# Shaping a minibinder against a Roseomonas thioredoxin

The target is a thiol reductase thioredoxin from Roseomonas, possibly one domain of the full protein. The binding site consists of a short helix, the loops on either side of it and another loop nearby.

Target sequence: MASIIAFSAFGRLPMRPVTDPELDSVLAESAPGEVSILYLWGSRCADCDAVRTALRSKPESFRWPGVRWLESDLRDDLRLATRFGLLGIPAFLIFAGRRPRGRITGWPGVPTFTRLVGEQLQRLH

The starting minibinder, 91 residues long: MKLKEFRERVDELFKSGLSKEEIFEEIRKAAREIYGDSAKEYPGNTLYFYRMKDDGDDERIFVFAILLDDETLVVSIRDQKTGETYDYRKR

A model of the two together, with the target as the first chain:
Amino acid sequence: MASIIAFSAFGRLPMRPVTDPELDSVLAESAPGEVSILYLWGSRCADCDAVRTALRSKPESFRWPGVRWLESDLRDDLRLATRFGLLGIPAFLIFAGRRPRGRITGWPGVPTFTRLVGEQLQRLH
Amino acid sequence: MKLKEFRERVDELFKSGLSKEEIFEEIRKAAREIYGDSAKEYPGNTLYFYRMKDDGDDERIFVFAILLDDETLVVSIRDQKTGETYDYRKR
Repeated sequence: MASIIAFSAFGRLPMRPVTDPELDSVLAESAPGEVSILYLWGSRCADCDAVRTALRSKPESFRWPGVRWLESDLRDDLRLATRFGLLGIPAFLIFAGRRPRGRITGWPGVPTFTRLVGEQLQRLH
Repeated sequence: MKLKEFRERVDELFKSGLSKEEIFEEIRKAAREIYGDSAKEYPGNTLYFYRMKDDGDDERIFVFAILLDDETLVVSIRDQKTGETYDYRKR
């Protein structure tokens, strides 16, 4: 199945939109060693606005070798929220291939976020 | 079973002609009426999450999330034991 990378809300950091029924097959497409970070967000979310600002102003802080970004606007598909038992947004689900390996709930700011992701990536490699 | 009763109530609300704000409040009310203390709400500005137990089955916990904004009410109900989902949308 072909997919279109949506770019508009996230500045120069490409993120692939996904829905719940698509997620398993999209994760199965992962290259060996590839990590996917699934960004779950929605409207009227001040912390999601802060993430958007950070992505637009410092996109390089969100780039790691071997990491691809997926995203879902929960207005389009709330099933990912119930599937993963979210208790808030934004949320960042971390997958090694198809295996869930971690999550970050909420927005702790760029320095803390990048440190947390870096620590997770080191544990996966 | 409480999940069937709750789903039927949500079905009725989405067919009712009520506004999305009214449906949202009636769903919150129905969750508390049907599940009582087992309905744990985790409120946010646009997302509300519930965890509930079904009748007589301490292992059957389901979660639902509600997104309400100026444009759309979305409800997703998931039986966490079976994985079955029930989804609703109103502009």

The binder lays four strands against the target's helix, which presents Leu78, Arg79, Ala81, Thr82 and Arg83. Around it lie the target's loop residues Ser43 and Arg44, Leu74 to Asp77, and Gly85 to Ile89.

Nothing here was measured: structures and binding outcomes alike are computed predictions. Each candidate is compared with the parent sequence, meaning the best design so far, and its mutations carry forward only if it ranks higher.

## The rim and the strands facing the helix

Binder Asp70 forms a salt bridge from a loop to target Arg44, while binder Arg89, on strand 4, hydrogen-bonds to the backbone of target Arg75 and Asp76. True or false: D70F+R89M weakens binding?

Result: False; predicted binding barely shifts, and the parent sequence stays. Phe70 rests against target Arg44, Met89 finds no lasting partner, and binder Gln80 loses its hydrogen bond to the backbone of target Thr82. These polar links may contribute little, or the new packing may offset their loss.

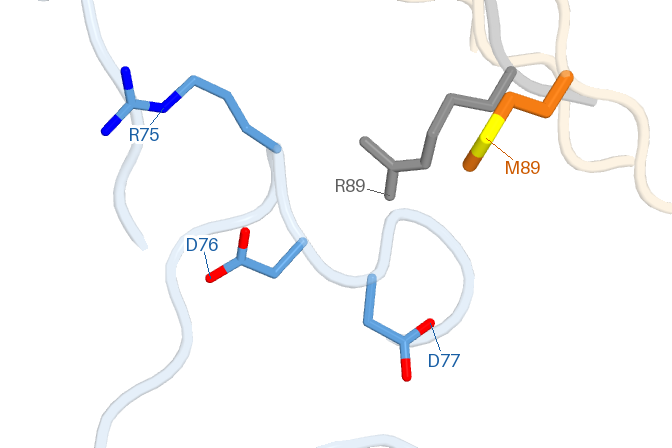
R89M beside target Arg75, Asp76 and Asp77, with the old side chain gray, the new one orange and target residues blue. The close-ups each come from a single predicted structure, whose polar contacts are dashed; the text goes by what most predictions agree on, which may be fewer bonds.

Consider V63H, on strand 2, where binder Val63 only grazes target Thr82. Does it raise, lower or preserve binding?

Result: It raises predicted binding, and V63H joins the parent sequence. His63 lies against target Thr82 and Gly85, although binder Arg89 gives up its hydrogen bond to target Asp76. The larger, polar ring probably suits the end of the helix, where a hydroxyl and exposed backbone are within reach.

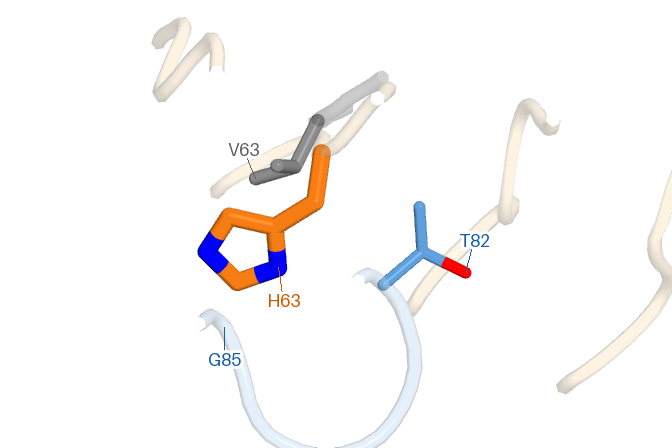
V63H with target Thr82 and Gly85.

On strand 3, binder Val74 presses against target Leu78. How does V74A look for binding?

Result: Very promising: modelled binding improves greatly, and the mutation is kept. Ala74 hardly reaches target Leu78, while binder Asn45 now meets target Arg44. The branched valine may have crowded the leucine, so that trimming it lets the two surfaces settle together.

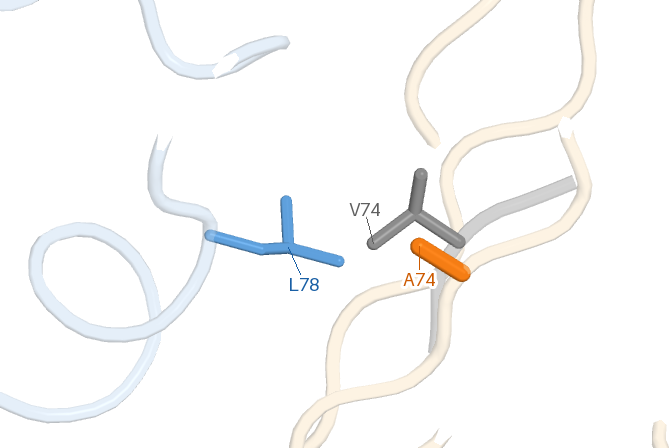
V74A with target Leu78.

Binder Ala65, on strand 2, also sits against target Leu78. True or false: A65I makes a weaker binder?

Result: True, it is predicted to be far weaker, so alanine stays. Ile65 contacts target Leu78, Ala81 and Thr82, and binder Leu67 gains contact with that leucine. However, binder Phe49 parts from target Ala81, and binder His63 from target Thr82. The extra bulk seems to displace its neighbours.

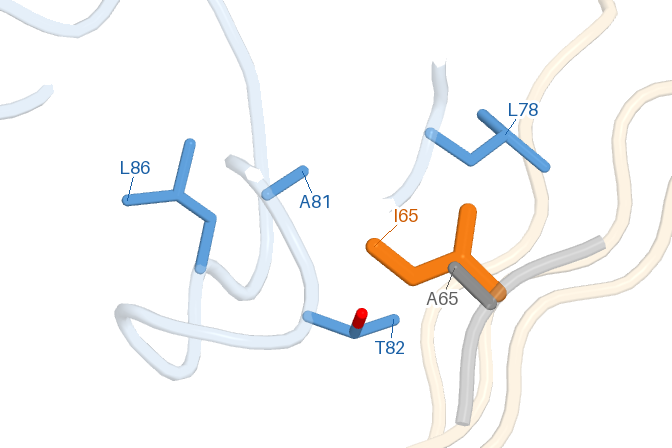
A65I among target Leu78, Ala81, Thr82 and Leu86.

Consider F64L, at a strand 2 position where binder Phe64 only brushes target Thr82. Does binding rise, fall or hold?

Result: It rises in the prediction, and F64L is carried forward. Leu64 has the same marginal contact, so the interface does not explain the gain. An effect on the binder's own packing is possible.

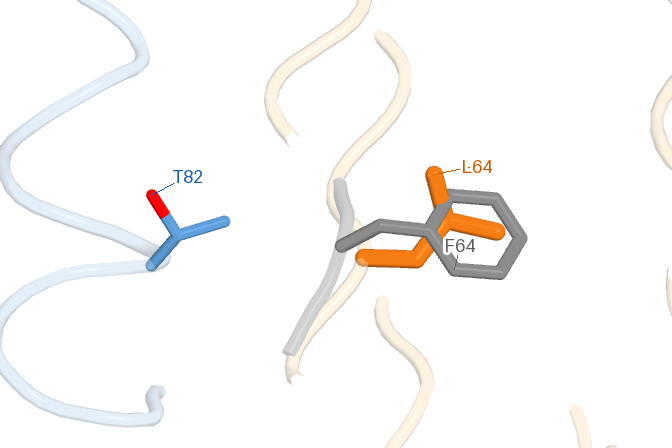
F64L with target Thr82.

Binder Ile66, on strand 2, scarcely meets target Leu78. Binder Ser76, on strand 3, fits against target Leu78 and Thr82 and hydrogen-bonds to the threonine. How does I66F+S76Y look?

Result: Very poor; predicted binding deteriorates sharply, and neither mutation is kept. The binder cannot be placed reliably on the target, so its new contacts are unknown. Tyrosine may be too large for the serine's snug position, but either mutation could be responsible.

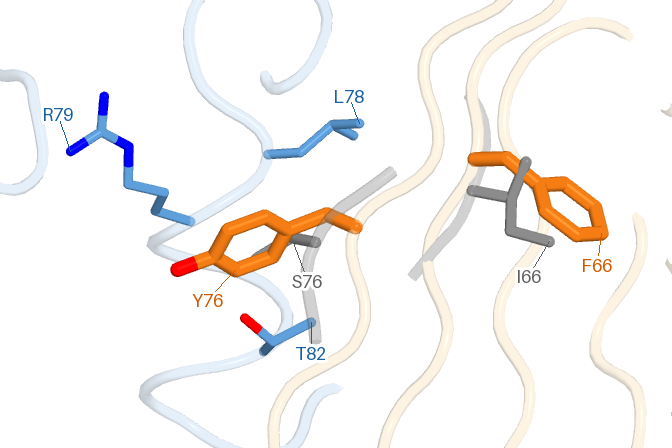
I66F+S76Y with target Leu78, Arg79 and Thr82.

## Strand 1 and its neighbours

Binder Tyr50, on strand 1, makes only glancing contact with target Leu87. True or false: Y50H weakens binding?

Result: True, computed binding is much weaker, and tyrosine remains. His50 has no consistent target contact, while binder His63 gains a hydrogen bond to the backbone of target Thr82. These changes do not account for so large a loss; perhaps the tyrosine supports the binder's fold.

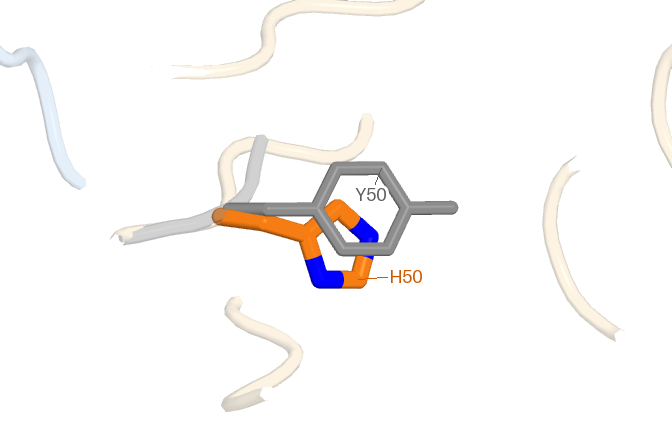
Y50H, with no target residue near enough to be drawn.

Consider A65L, which replaces the binder's methyl group against target Leu78 with a side chain that branches farther out than isoleucine. Does it raise, lower or preserve binding?

Result: It lowers predicted binding steeply and is set aside. Leu65 reaches target Leu78, Ala81 and Thr82, and the binder shifts position. Its Leu47 picks up target Leu86, Leu87 and Gly88, but its Asn45 and Thr46 let go of target Arg44. Again, there appears to be too little room.

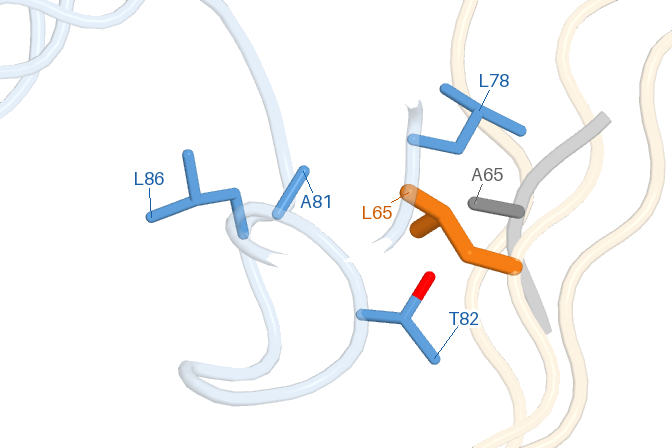
A65L among target Leu78, Ala81, Thr82 and Leu86.

The ring of binder Phe49, on strand 1, nestles against target Ala81, Leu86, Leu87 and Gly88. How does F49D look for binding?

Result: Very poor; modelled binding falls a long way, and the parent sequence stands. Asp49 merely skims target Gly85, Leu86 and Leu87. Nearby contacts rearrange, with binder Leu47 trading target Leu74 and Ile89 for Ala81 and Gly88. A short, charged side chain probably cannot cover this largely nonpolar patch.

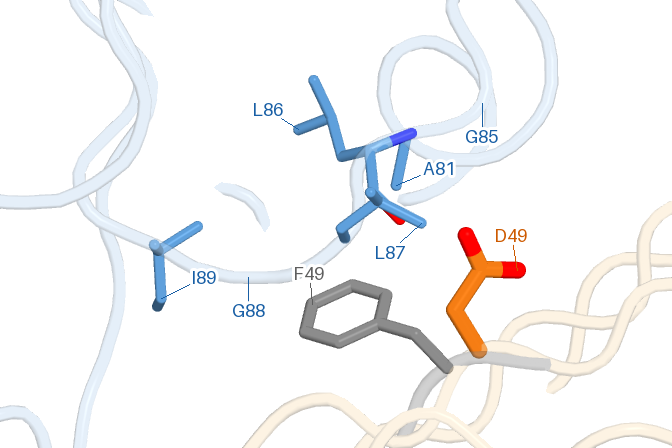
F49D with target Ala81 and the loop from Gly85 to Ile89.

F49L keeps a hydrophobic side chain where binder Phe49 spans target Ala81 and Leu86 to Gly88. True or false: it weakens binding?

Result: True, and by a wide predicted margin, so it is dropped. Leu49 holds target Leu86 and Leu87 but misses Ala81 and Gly88. New hydrogen bonds from binder Thr46 and His63 to the target's backbone do not make up the difference. The patch seems to need the ring's reach and flat shape as well as its hydrophobicity.

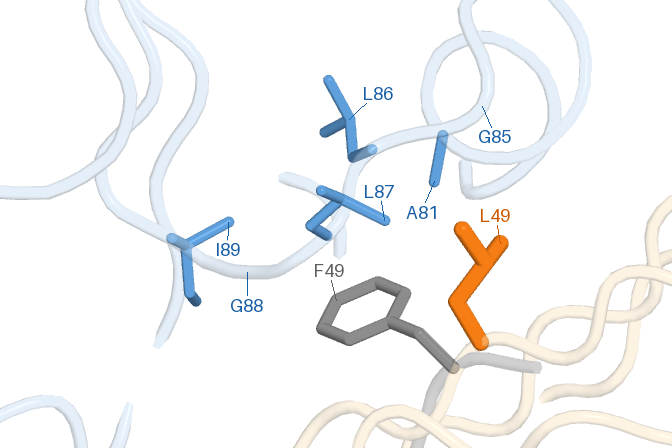
F49L with target Ala81 and the loop from Gly85 to Ile89.

Consider N45Q+F62I. Binder Asn45, in a loop, leans on target Arg44 and hydrogen-bonds to its backbone, while binder Phe62, on strand 2, has no persistent target contact. Does binding rise, fall or hold?

Result: Predicted binding rises, and both mutations enter the parent sequence. Gln45 still lies against target Arg44 but lacks the hydrogen bond, and Ile62 gains no steady partner. The contacts offer no clear explanation, and neither mutation can be credited alone.

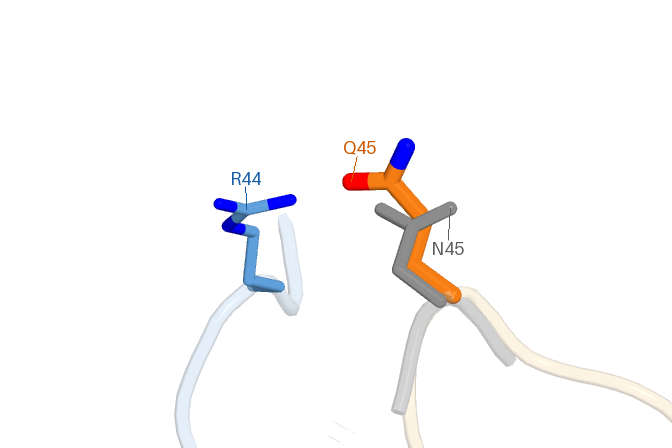
N45Q with target Arg44.

How does F49E look, putting an acid longer than aspartate where binder Phe49 covers target Ala81, Leu86, Leu87 and Gly88?

Result: Very poor; binding is expected to be far weaker, and phenylalanine stays. Glu49 contacts target Leu86 and Leu87 and hydrogen-bonds to the backbone of Leu87 and Gly88, but no longer covers Ala81. Binder Arg51 and His63 also gain hydrogen bonds. Together, these probably cannot repay the cost of losing the ring and partly burying a charge.

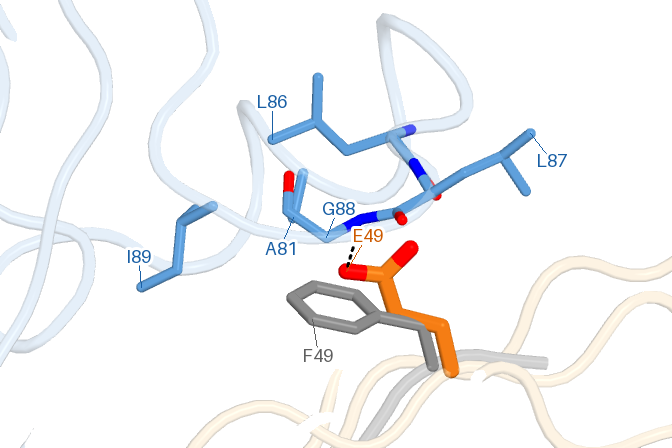
F49E with target Ala81 and Leu86 to Ile89.

F49W places a larger aromatic group on the same target patch, Ala81 and Leu86 to Gly88. True or false: it makes a weaker binder?

Result: True, predicted binding weakens, though less severely than with the other replacements here, and the candidate is not kept. Trp49 retains the phenylalanine's contacts and adds target Leu74 and Ile89. An aromatic ring seems to suit the patch, but the larger one may fit awkwardly even while touching more of it.

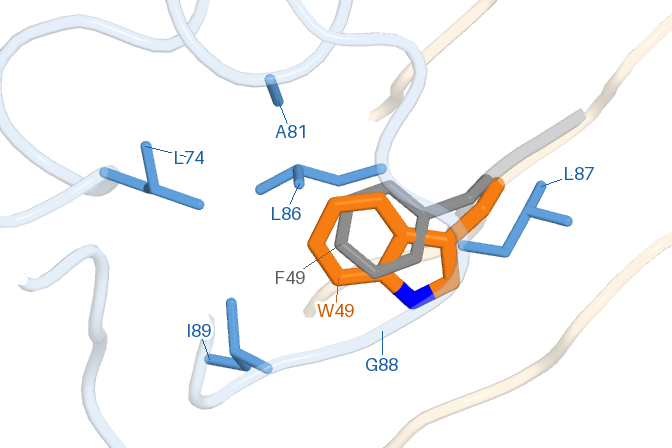
F49W with target Leu74, Ala81 and Leu86 to Ile89.

## Around the target's Leu87

Consider Y42F, which removes the hydroxyl from binder Tyr42, a loop residue resting on target Leu87. Does it raise, lower or preserve binding?

Result: It preserves computed binding, so the parent sequence is unchanged. Phe42 rests on the same leucine, suggesting that the ring supplies the contact and the hydroxyl adds little.

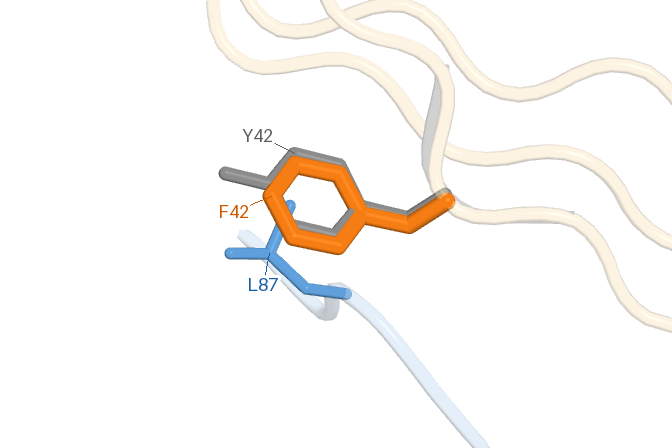
Y42F with target Leu87.

Binder Arg51, on strand 1, only just reaches target Leu87. How does R51L look for binding?

Result: Poor; predicted binding declines, and arginine is retained. Leu51 does settle against target Leu87, and binder Gln80 gains a hydrogen bond to the backbone of target Thr82. Yet binder Phe49 loses target Ala81, so the new contact may disturb a more valuable one.

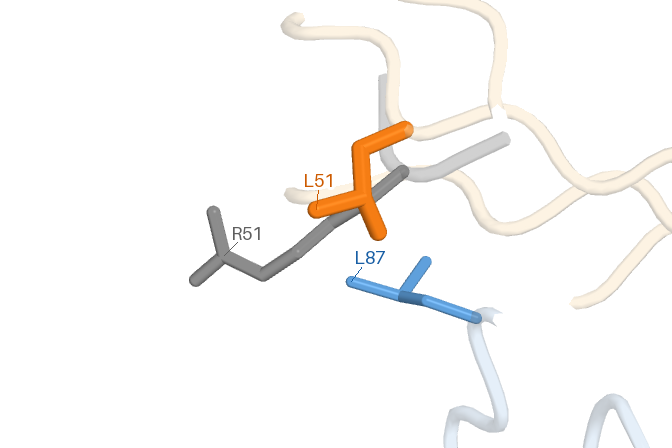
R51L with target Leu87.

## Strand 2 and the target's Leu78

Binder Leu67 lies along target Arg75. True or false: L67Y weakens binding?

Result: False; modelled binding hardly moves, and leucine stays. Tyr67 keeps target Arg75, adds Leu78 and hydrogen-bonds to Ser43. The new bond may simply replace one to water, bringing little net benefit.

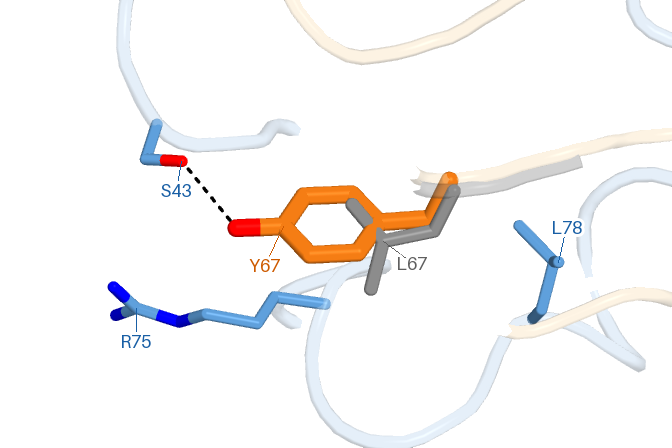
L67Y with target Ser43, Arg75 and Leu78.

Consider A65L again, now that the parent sequence carries N45Q+F62I. Binder Ala65 still abuts target Leu78. Does binding rise, fall or hold?

Result: It falls in the prediction, less steeply than before, and alanine remains. Leu65 contacts target Leu78 and Thr82, and binder Leu67 also reaches that leucine. Meanwhile binder Phe49 loses target Ala81, and binder Ser76 loses its packing against target Thr82. Crowding is again the likely cause.

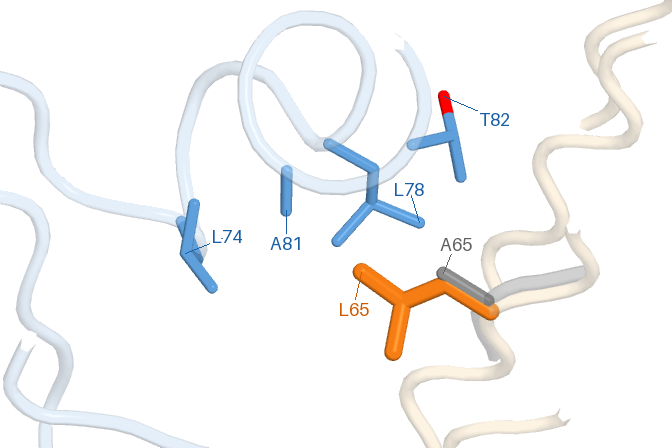
A65L with target Leu74, Leu78, Ala81 and Thr82.

Binder Ile66 has only a faint contact with target Leu78. How does I66L look for binding?

Result: Unremarkable, with predicted binding about the same, so it is not adopted. Leu66 is equally peripheral, and exchanging two hydrophobic residues of equal size probably disturbs little.

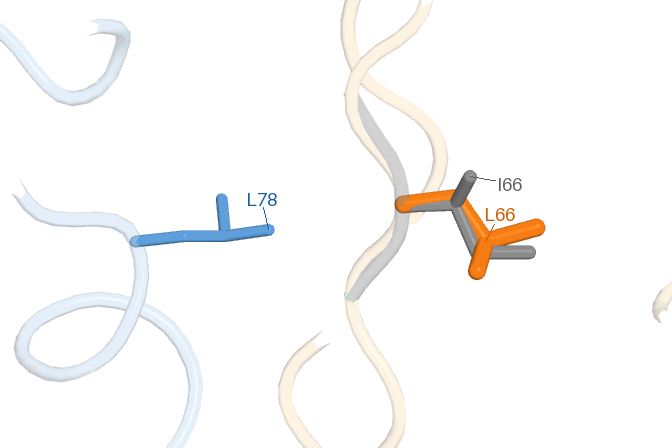
I66L with target Leu78.

## The whole interface

The best design carries N45Q+F62I+V63H+F64L+V74A. It is predicted to bind far better than the start, and its interface is modelled with confidence.

Its sequence: MKLKEFRERVDELFKSGLSKEEIFEEIRKAAREIYGDSAKEYPGQTLYFYRMKDDGDDERIIHLAILLDDETLAVSIRDQKTGETYDYRKR

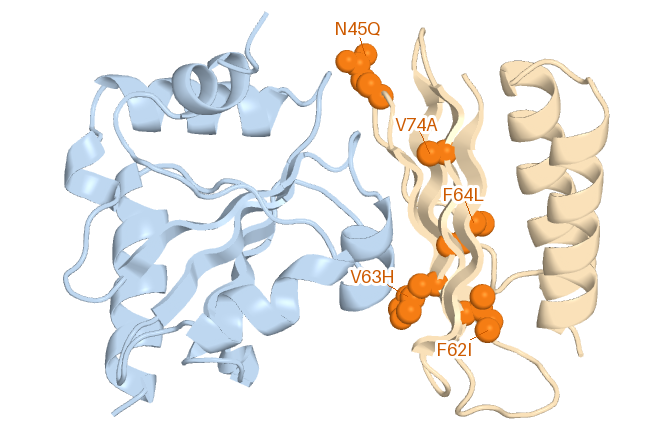
The whole complex, with the target pale blue, the binder pale orange and side chains that differ from the start as orange spheres.

What does this target want from a binder? The predictions favor phenylalanine at binder position 49, covering target Ala81 and Leu86 to Gly88, with binder Leu47 alongside on target Leu74 and Ile89. Opposite target Leu78 they favor small side chains: alanine at binder positions 65 and 74, and perhaps serine at 76, which was changed only as part of a pair. Histidine is preferred to valine at binder position 63, against target Thr82 and Gly85.

The rim appears more tolerant, accepting tyrosine or phenylalanine at binder position 42 and leucine or tyrosine at 67. Binder residues with little target contact still matter, as the predictions favor Tyr50, Arg51 and Leu64, along with Ile62 when paired with Gln45.

The changes to avoid, on these predictions, are an acid, leucine or tryptophan in place of binder Phe49, added bulk at binder positions 65 and 74, and the pair I66F+S76Y. Extra contacts alone are a poor guide: the favored binder covers the target's nonpolar patch with a well-sized ring and leaves room for its helix.